# Design review: a minibinder against a dihydroneopterin aldolase/epimerase protein

The starting design, a 65-residue minibinder with two strands and three helices, has no well-defined position on its target, a dihydroneopterin aldolase/epimerase domain-containing protein from Betaproteobacteria. The structures and binding effects described here, however plausible, are computed rather than measured.

Target sequence: MLAEIFLRDFVFDCFIGIHDFERGVRQRMQLNIVLQVTRMVPPRDDIALVLDYDYLRLQTLALVKDRVFETQEYLLGKVVDIAFGHPEVIGVLVETCKPDVYPDSAGVGCRLRLSRDEYQALRQQGAWLAD

Starting sequence: GPRTYEYENADGEEEEVSRKLMRHIFAPKTEEEIRSFFRERGIKNEELLLAALRFAAEHRLRKAQ

Predicted structure:
């Protein structure tokens, strides 16, 4: 069985970008996360028998609270690290979006689909985030 | 009002900022915070400053209702 858990259209403020207007002010960021997992339907109605997804929102907010980012690609990589922090997650699809950049677009962003095997290989090769 | 604003940044380069971003940044700020924002960044653009002040004033009116 391959199942998905998602955090959809999560909007928060963060320091991101390199332009003068962006320094020292928070901008909206929209985040979409899909987790691929191998179990979903519990045998009983018990919260202890399902994957707790609260860490996605909580750890993202902690990540951006006192931190300045230059690029969405780097922020996206840190969110991928968060998503794979739960051992049951075997794949992710992560998307960041800055909704306020262009007046005639809903937003501009980046999206990455990655299996745990690919993720581990990139880290072992030194081809992932250095910090 | 316009959908984008143009201004000269601290390095003398022309930059754009969307109305959406302007509203997000300035609506929750006081007039003094807005004037300080412009002063600290060396942005001398009266049209942009007045737009920022308008977003803040509009926001305060909506909150007062």
């Amino acid at each position: 069985m391959l199942a998905e858990i998602f955090l959809r259209d999560f909007v928060f403020d963060c320091f991101i970008g390199i332009h003068d207007f962006e320094r020292g002010v928070r901008q909206r960021m929209q985040l979409n996360i899909v987790l691929q997992v191998t179990r979903m339907v519990p045998p009983r109605d018990d919260i202890a028998l399902v994957l707790d997804y609260d860490y996605l929102r909580l750890q993202t907010l902690a990540l951006v609270k006192d931190r300045v980012f230059e690029t969405q690609e780097y922020l996206l990589g840190k969110v991928v690290d968060i998503a794979f922090g739960h051992p049951e997650v075997i794949g992710v699809l992560v998307e960041t979006c800055k909704p306020d950049v262009y007046p005639d677009s809903a937003g501009v962003g980046c999206r990455l689909r990655l299996s745990r095997d690919e993720y581990q290989a990139l880290r072992q090769q030194g081809a992932w985030l250095a910090d | 009002g316009p959908r984008t604003y143009e201004y000269e940044n601290a390095d003398g380069e022309e930059e754009e900022v969307s109305r959406k971003l302007m509203r997000h940044i300035f609506a929750p700020k006081t007039e003094e915070e807005i004037r300080s924002f412009f002063r600290e960044r060396g942005i001398k653009n009266e049209e942009l400053l007045l737009a920022a002040l308008r977003f803040a004033a509009e926001h305060r009116l909506r909150k007062a209702q």

Each candidate applies several swaps to the template, the best design so far, and is compared with it. Residues belong to the binder unless labelled as the target's.

1. E6Y/E15P/H24N/R41N alters both strands and the first two helices, where no contacts are established. The predicted outcome is a loss of binding. The candidate also lacks a settled position, so contacts cannot explain the loss.

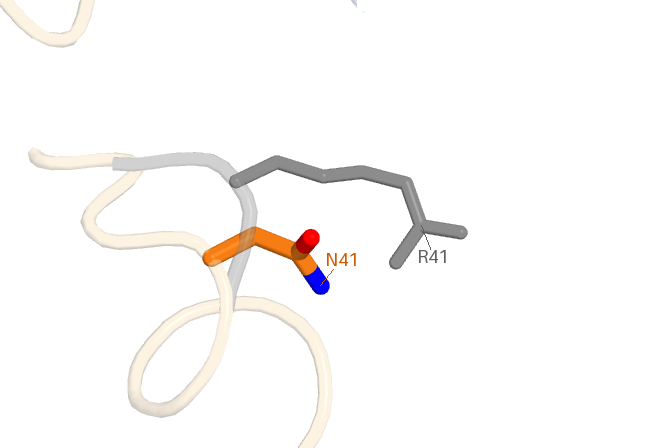
R41N, with the old binder overlaid on the new pose, the old side chain gray and the new orange; target residues, blue in close-ups, are too distant to appear. These views use one predicted model apiece and draw its polar contacts as dashes; only those that persist from model to model count as bonds in the text.

2. T4E/E16F/L48V changes both strands and helix 3, again without known contacts. Affinity will probably increase, and this becomes the template. The binder now docks, with E4 against target P103 and V48 against target F21, while F16 has no consistent partner. Either contact may help seat it, but no swap is isolated.

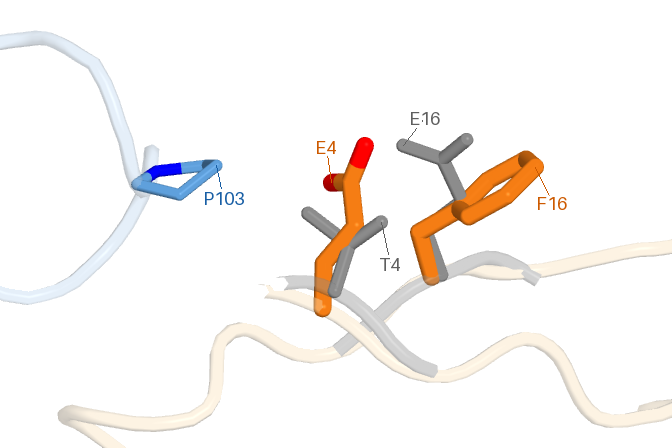
T4E and E16F, with target P103.

3. E4N/E15I/L21A/F37Y replaces four interface residues: E4 touches target P103, E15 hydrogen-bonds to target H19, L21 meets target Q27 and D100, and F37 meets target F21 and V25. The modelled complex is far less tight than the template's. Its placement becomes uncertain, perhaps because alanine leaves a gap and tyrosine brings a hydroxyl into a nonpolar patch.

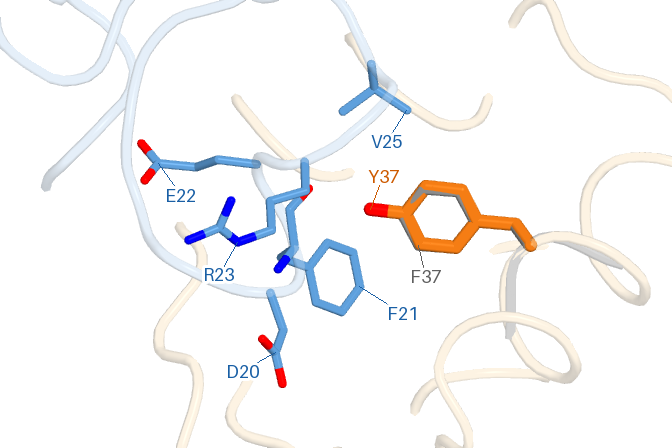
F37Y on the template's pose, with target F21, R23 and V25.

4. E4M/S18P/M22Q changes E4's contact with target P103, S18's hydrogen bond to the target D100 backbone, and M22's contact with target F21. In this binder, the swaps are predicted to impair binding severely. No dependable arrangement remains. Proline cannot donate a hydrogen bond, and glutamine may be too polar beside the aromatic ring.

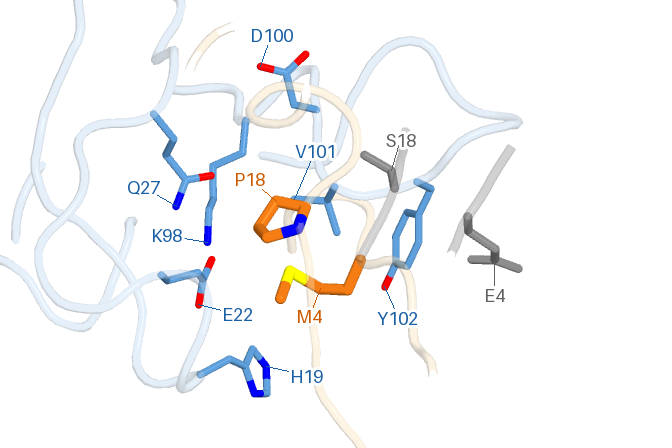
S18P and E4M on the template's pose, with target D100, V101 and Y102.

5. In H24N/V48L/A56G, H24 hydrogen-bonds to target D13 and lies against target Q27 and R28, V48 touches target F21, and A56 has no regular partner. The set weakens predicted binding. Docking becomes ambiguous; asparagine may not reach target D13, and glycine may loosen helix 3.

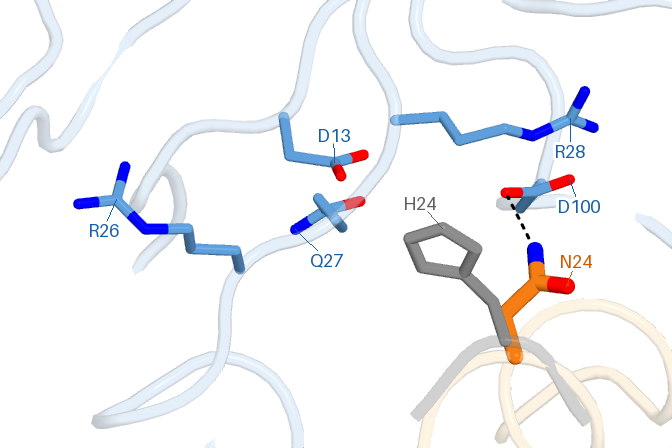
H24N, with target D13, Q27 and R28.

6. R3W/E4D/A10R/R41E affects R3 and E4, both against target P103, and A10, whose backbone hydrogen-bonds to target D20. R3 and R41 also bond to the target backbone at P103 and R23, respectively. The computed outcome is a large loss of binding. The binder no longer settles, possibly in part because E41 puts negative charge near target D20.

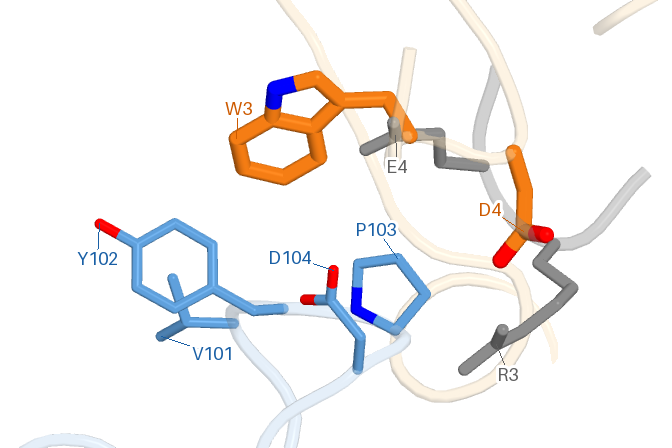
R3W and E4D on the template's pose, with target P103 and D104.

7. R3L/E4S/V48L/H59N changes both residues at target P103, the valine at target F21, and H59, which has no lasting contact. Affinity is expected to decrease. With no reliable placement, the cause is unclear, though two of the three swaps from candidate 2 are gone.

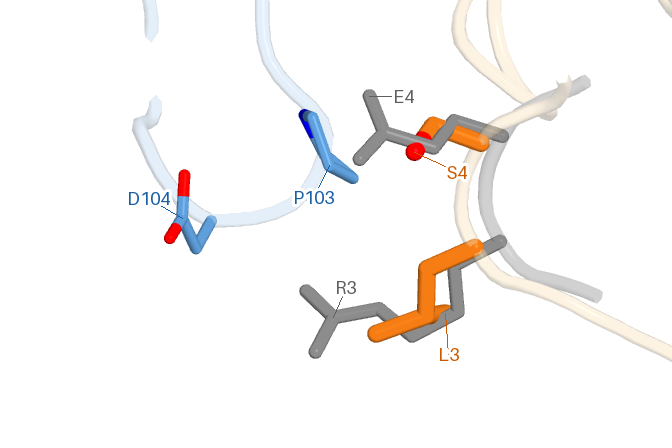
R3L and E4S, with target P103 and D104.

8. In F16P/R39A/R41N/N45D, only R41 has a steady partner, the target R23 backbone. The modelled complex is less tight than the template's. Its geometry is unresolved; proline may distort strand 2, and asparagine has less reach than arginine.

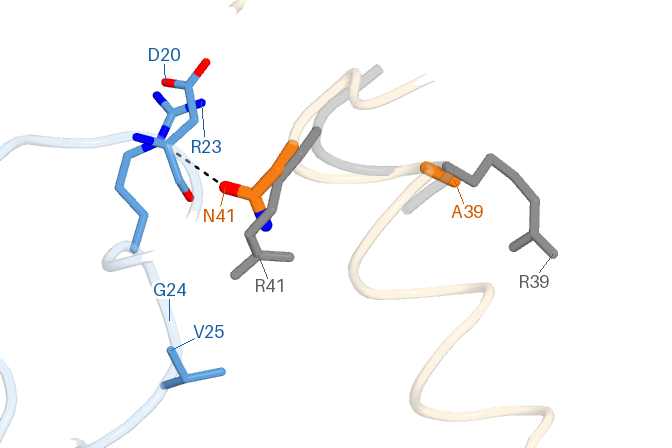
R41N and R39A, with target D20 and R23.

9. E4S/S18A/V48A shortens residues that meet target P103, the target D100 backbone and target F21, respectively. These swaps are predicted to impair binding greatly. The candidate finds no clear site. Losing the S18 hydroxyl is a plausible cause, though reduced packing may contribute.

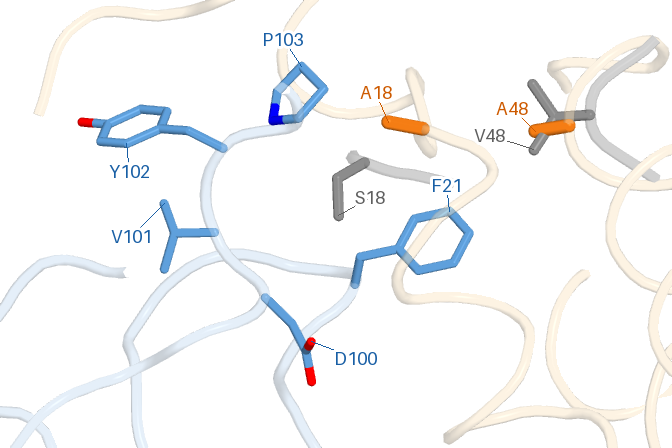
S18A and V48A on the template's pose, with target F21 and D100.

10. R3A/P28G/E32A/R41F replaces the arginines bonded to the target backbone at P103 and R23, plus two residues without regular contacts. It leaves predicted binding about unchanged, and the template stays. A3 still touches target P103, and F41 rests against target D20 and R23. Packing may offset the lost hydrogen bonds, which also include A10's to target D20 and E15's to target H19.

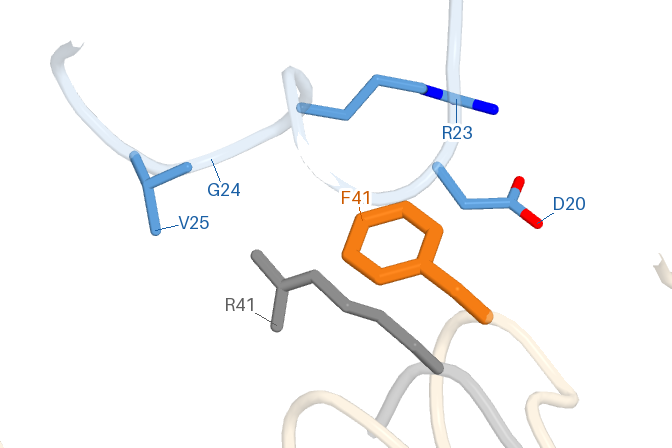
R41F, with target D20 and R23.

11. R3A/S18R/F38L alters hydrogen bonds to the target backbone at P103 and D100, and F38's contact with target F21. The predicted outcome is a large loss of binding. Docking is uncertain. Since candidate 10 tolerates R3A, the likelier causes are arginine's bulk at 18 or the missing ring at 38.

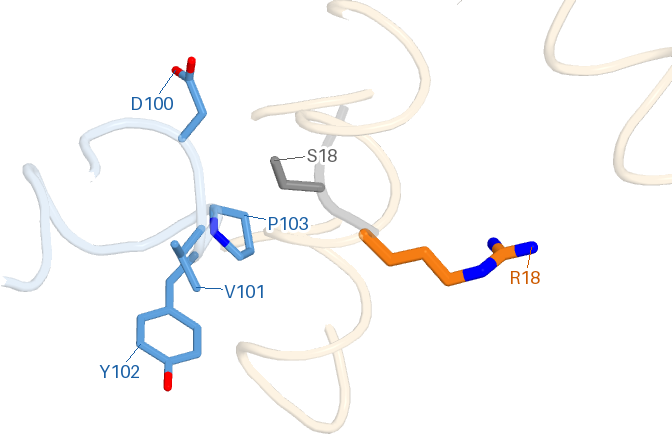
S18R on the template's pose, with target D100 through P103.

12. Y7L/I25W/F26Y/F37V changes four residues around target F21, with I25 and F37 also touching target V25. Affinity is expected to fall sharply. No convincing complex forms in the model, probably because the hydrophobic pocket no longer matches the target's ring.

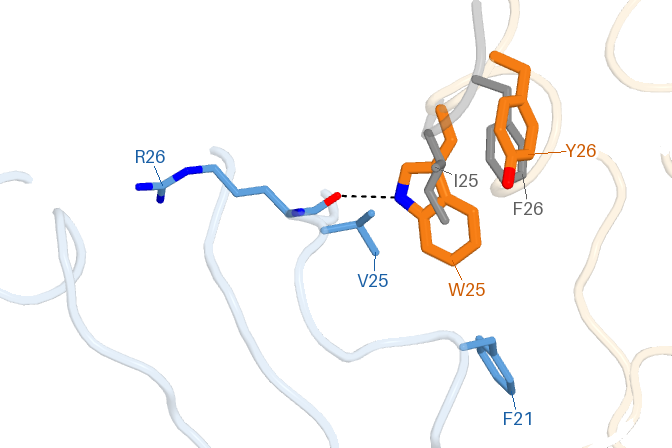
I25W and F26Y, with target F21, V25 and R26.

13. In R3D/F26M/N45D/L50A, R3 bonds to the target P103 backbone and touches target D104, F26 meets target F21, and the others lack steady partners. The modelled complex is far tighter and becomes the template. D3 stays against target P103 and M26 against target F21. Target D20 gains a hydrogen bond from Y7 and contact with R41, while A10 and E15 lose their hydrogen bonds to the target. Flexible methionine may let the pocket settle better, but the four swaps share the credit.

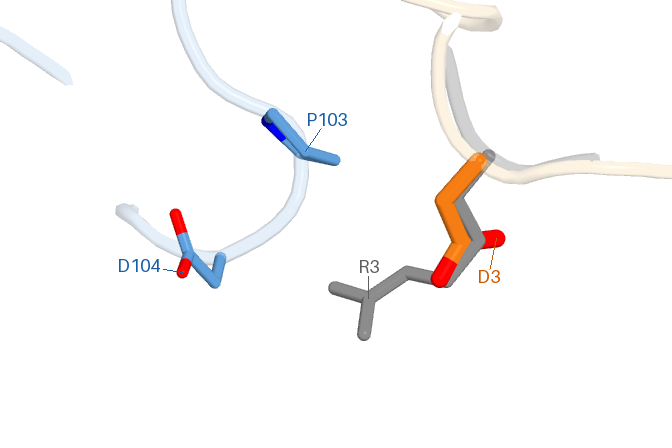
R3D, with target P103 and D104.

14. Y7F/S18H/K20N changes three hydrogen-bond donors: Y7 to target D20, S18 to the target D100 backbone, and K20 to the target backbone at P99, Y102 and S105. Together they are predicted to impair binding severely. The binder loses its defined position, plausibly because phenylalanine lacks the hydroxyl, histidine crowds serine's place and asparagine lacks lysine's reach and charge.

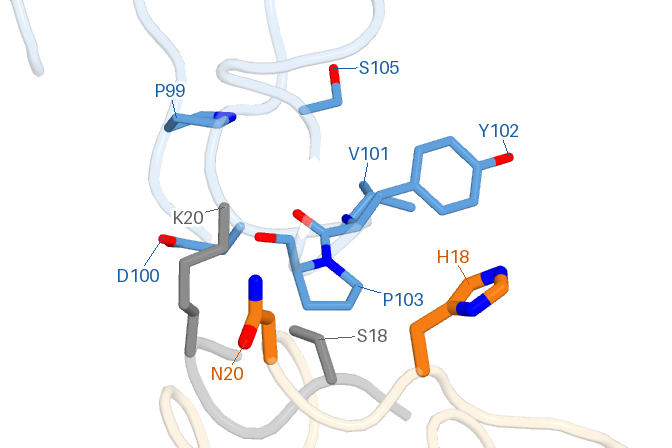
K20N and S18H, with target P99, D100, Y102 and S105.

15. E6I/P28D/R54E replaces three residues with no persistent target contact. It strengthens predicted binding and is carried forward as the template. The new residues also lack steady contacts, but F16 now lies against target Y102. The benefit is probably indirect, perhaps through isoleucine stabilizing the strands.

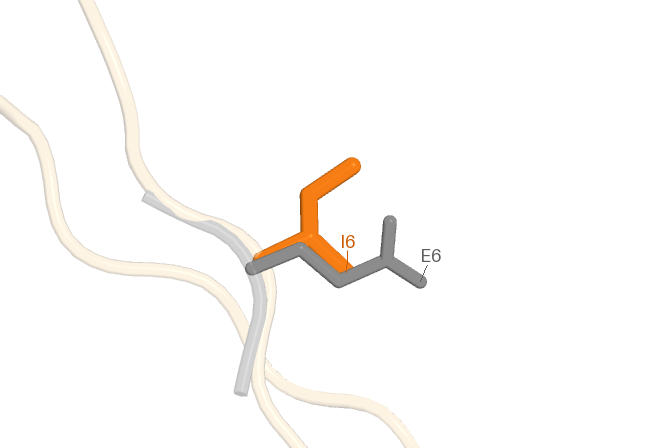
E6I, with no target residue near enough to draw.

16. In E4T/R23E/H24N/R41Q, E4 touches target P103, R23 has no regular partner, H24 bonds to target D13, and R41 bonds to the target backbone at D20 and R23. The computed outcome is a large loss of binding. T4 only grazes target P103, N24 bonds to the target R28 backbone instead, and Q41 keeps only the bond at target R23, though it still touches target D20. Y7 loses its bond to target D20. These losses apparently outweigh a new K20 contact with target P103.

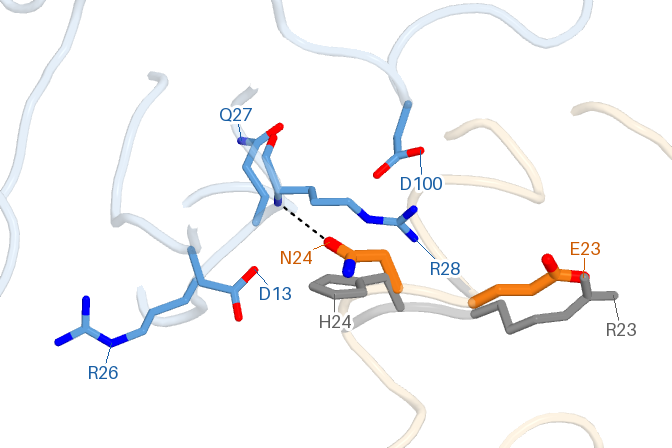
H24N and R23E, with target D13, Q27 and R28.

The best design is candidate 15, which carries R3D/T4E/E6I/E16F/F26M/P28D/N45D/L48V/L50A/R54E. It is predicted to bind far better than the start, through a confidently modelled interface.

Final sequence: GPDEYIYENADGEEEFVSRKLMRHIMADKTEEEIRSFFRERGIKDEEVLAAALEFAAEHRLRKAQ

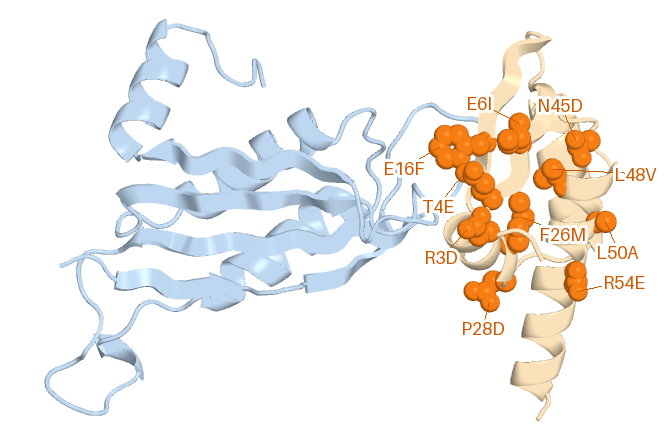
The final complex, with the target pale blue, the binder pale orange and side chains that differ from the start as orange spheres.

The predictions favor a hydrophobic pocket around target F21, built from Y7, V17, M22, I25, M26, F37, F38 and I43, with I25 and F37 also covering target V25. Along the target loop from P99 to S105, they favor a small hydroxyl at 18 and a long, charged donor at 20 for backbone hydrogen bonds, supported by packing from E4, F16 and L21. At the rim, they favor Y7's hydroxyl for target D20, histidine at 24 for target D13, and a large side chain at 41, where arginine or phenylalanine can serve. Position 3 accepts alanine or aspartate, and valine is favored at 48 despite having no target contact in the final model.

Because every swap comes with others, the cautions are inferences. Predicted binding falls in every candidate that replaces E4, S18, H24, F37 or V48, removes Y7's hydroxyl, puts proline in strand 2, or shortens R41 to a polar or acidic residue.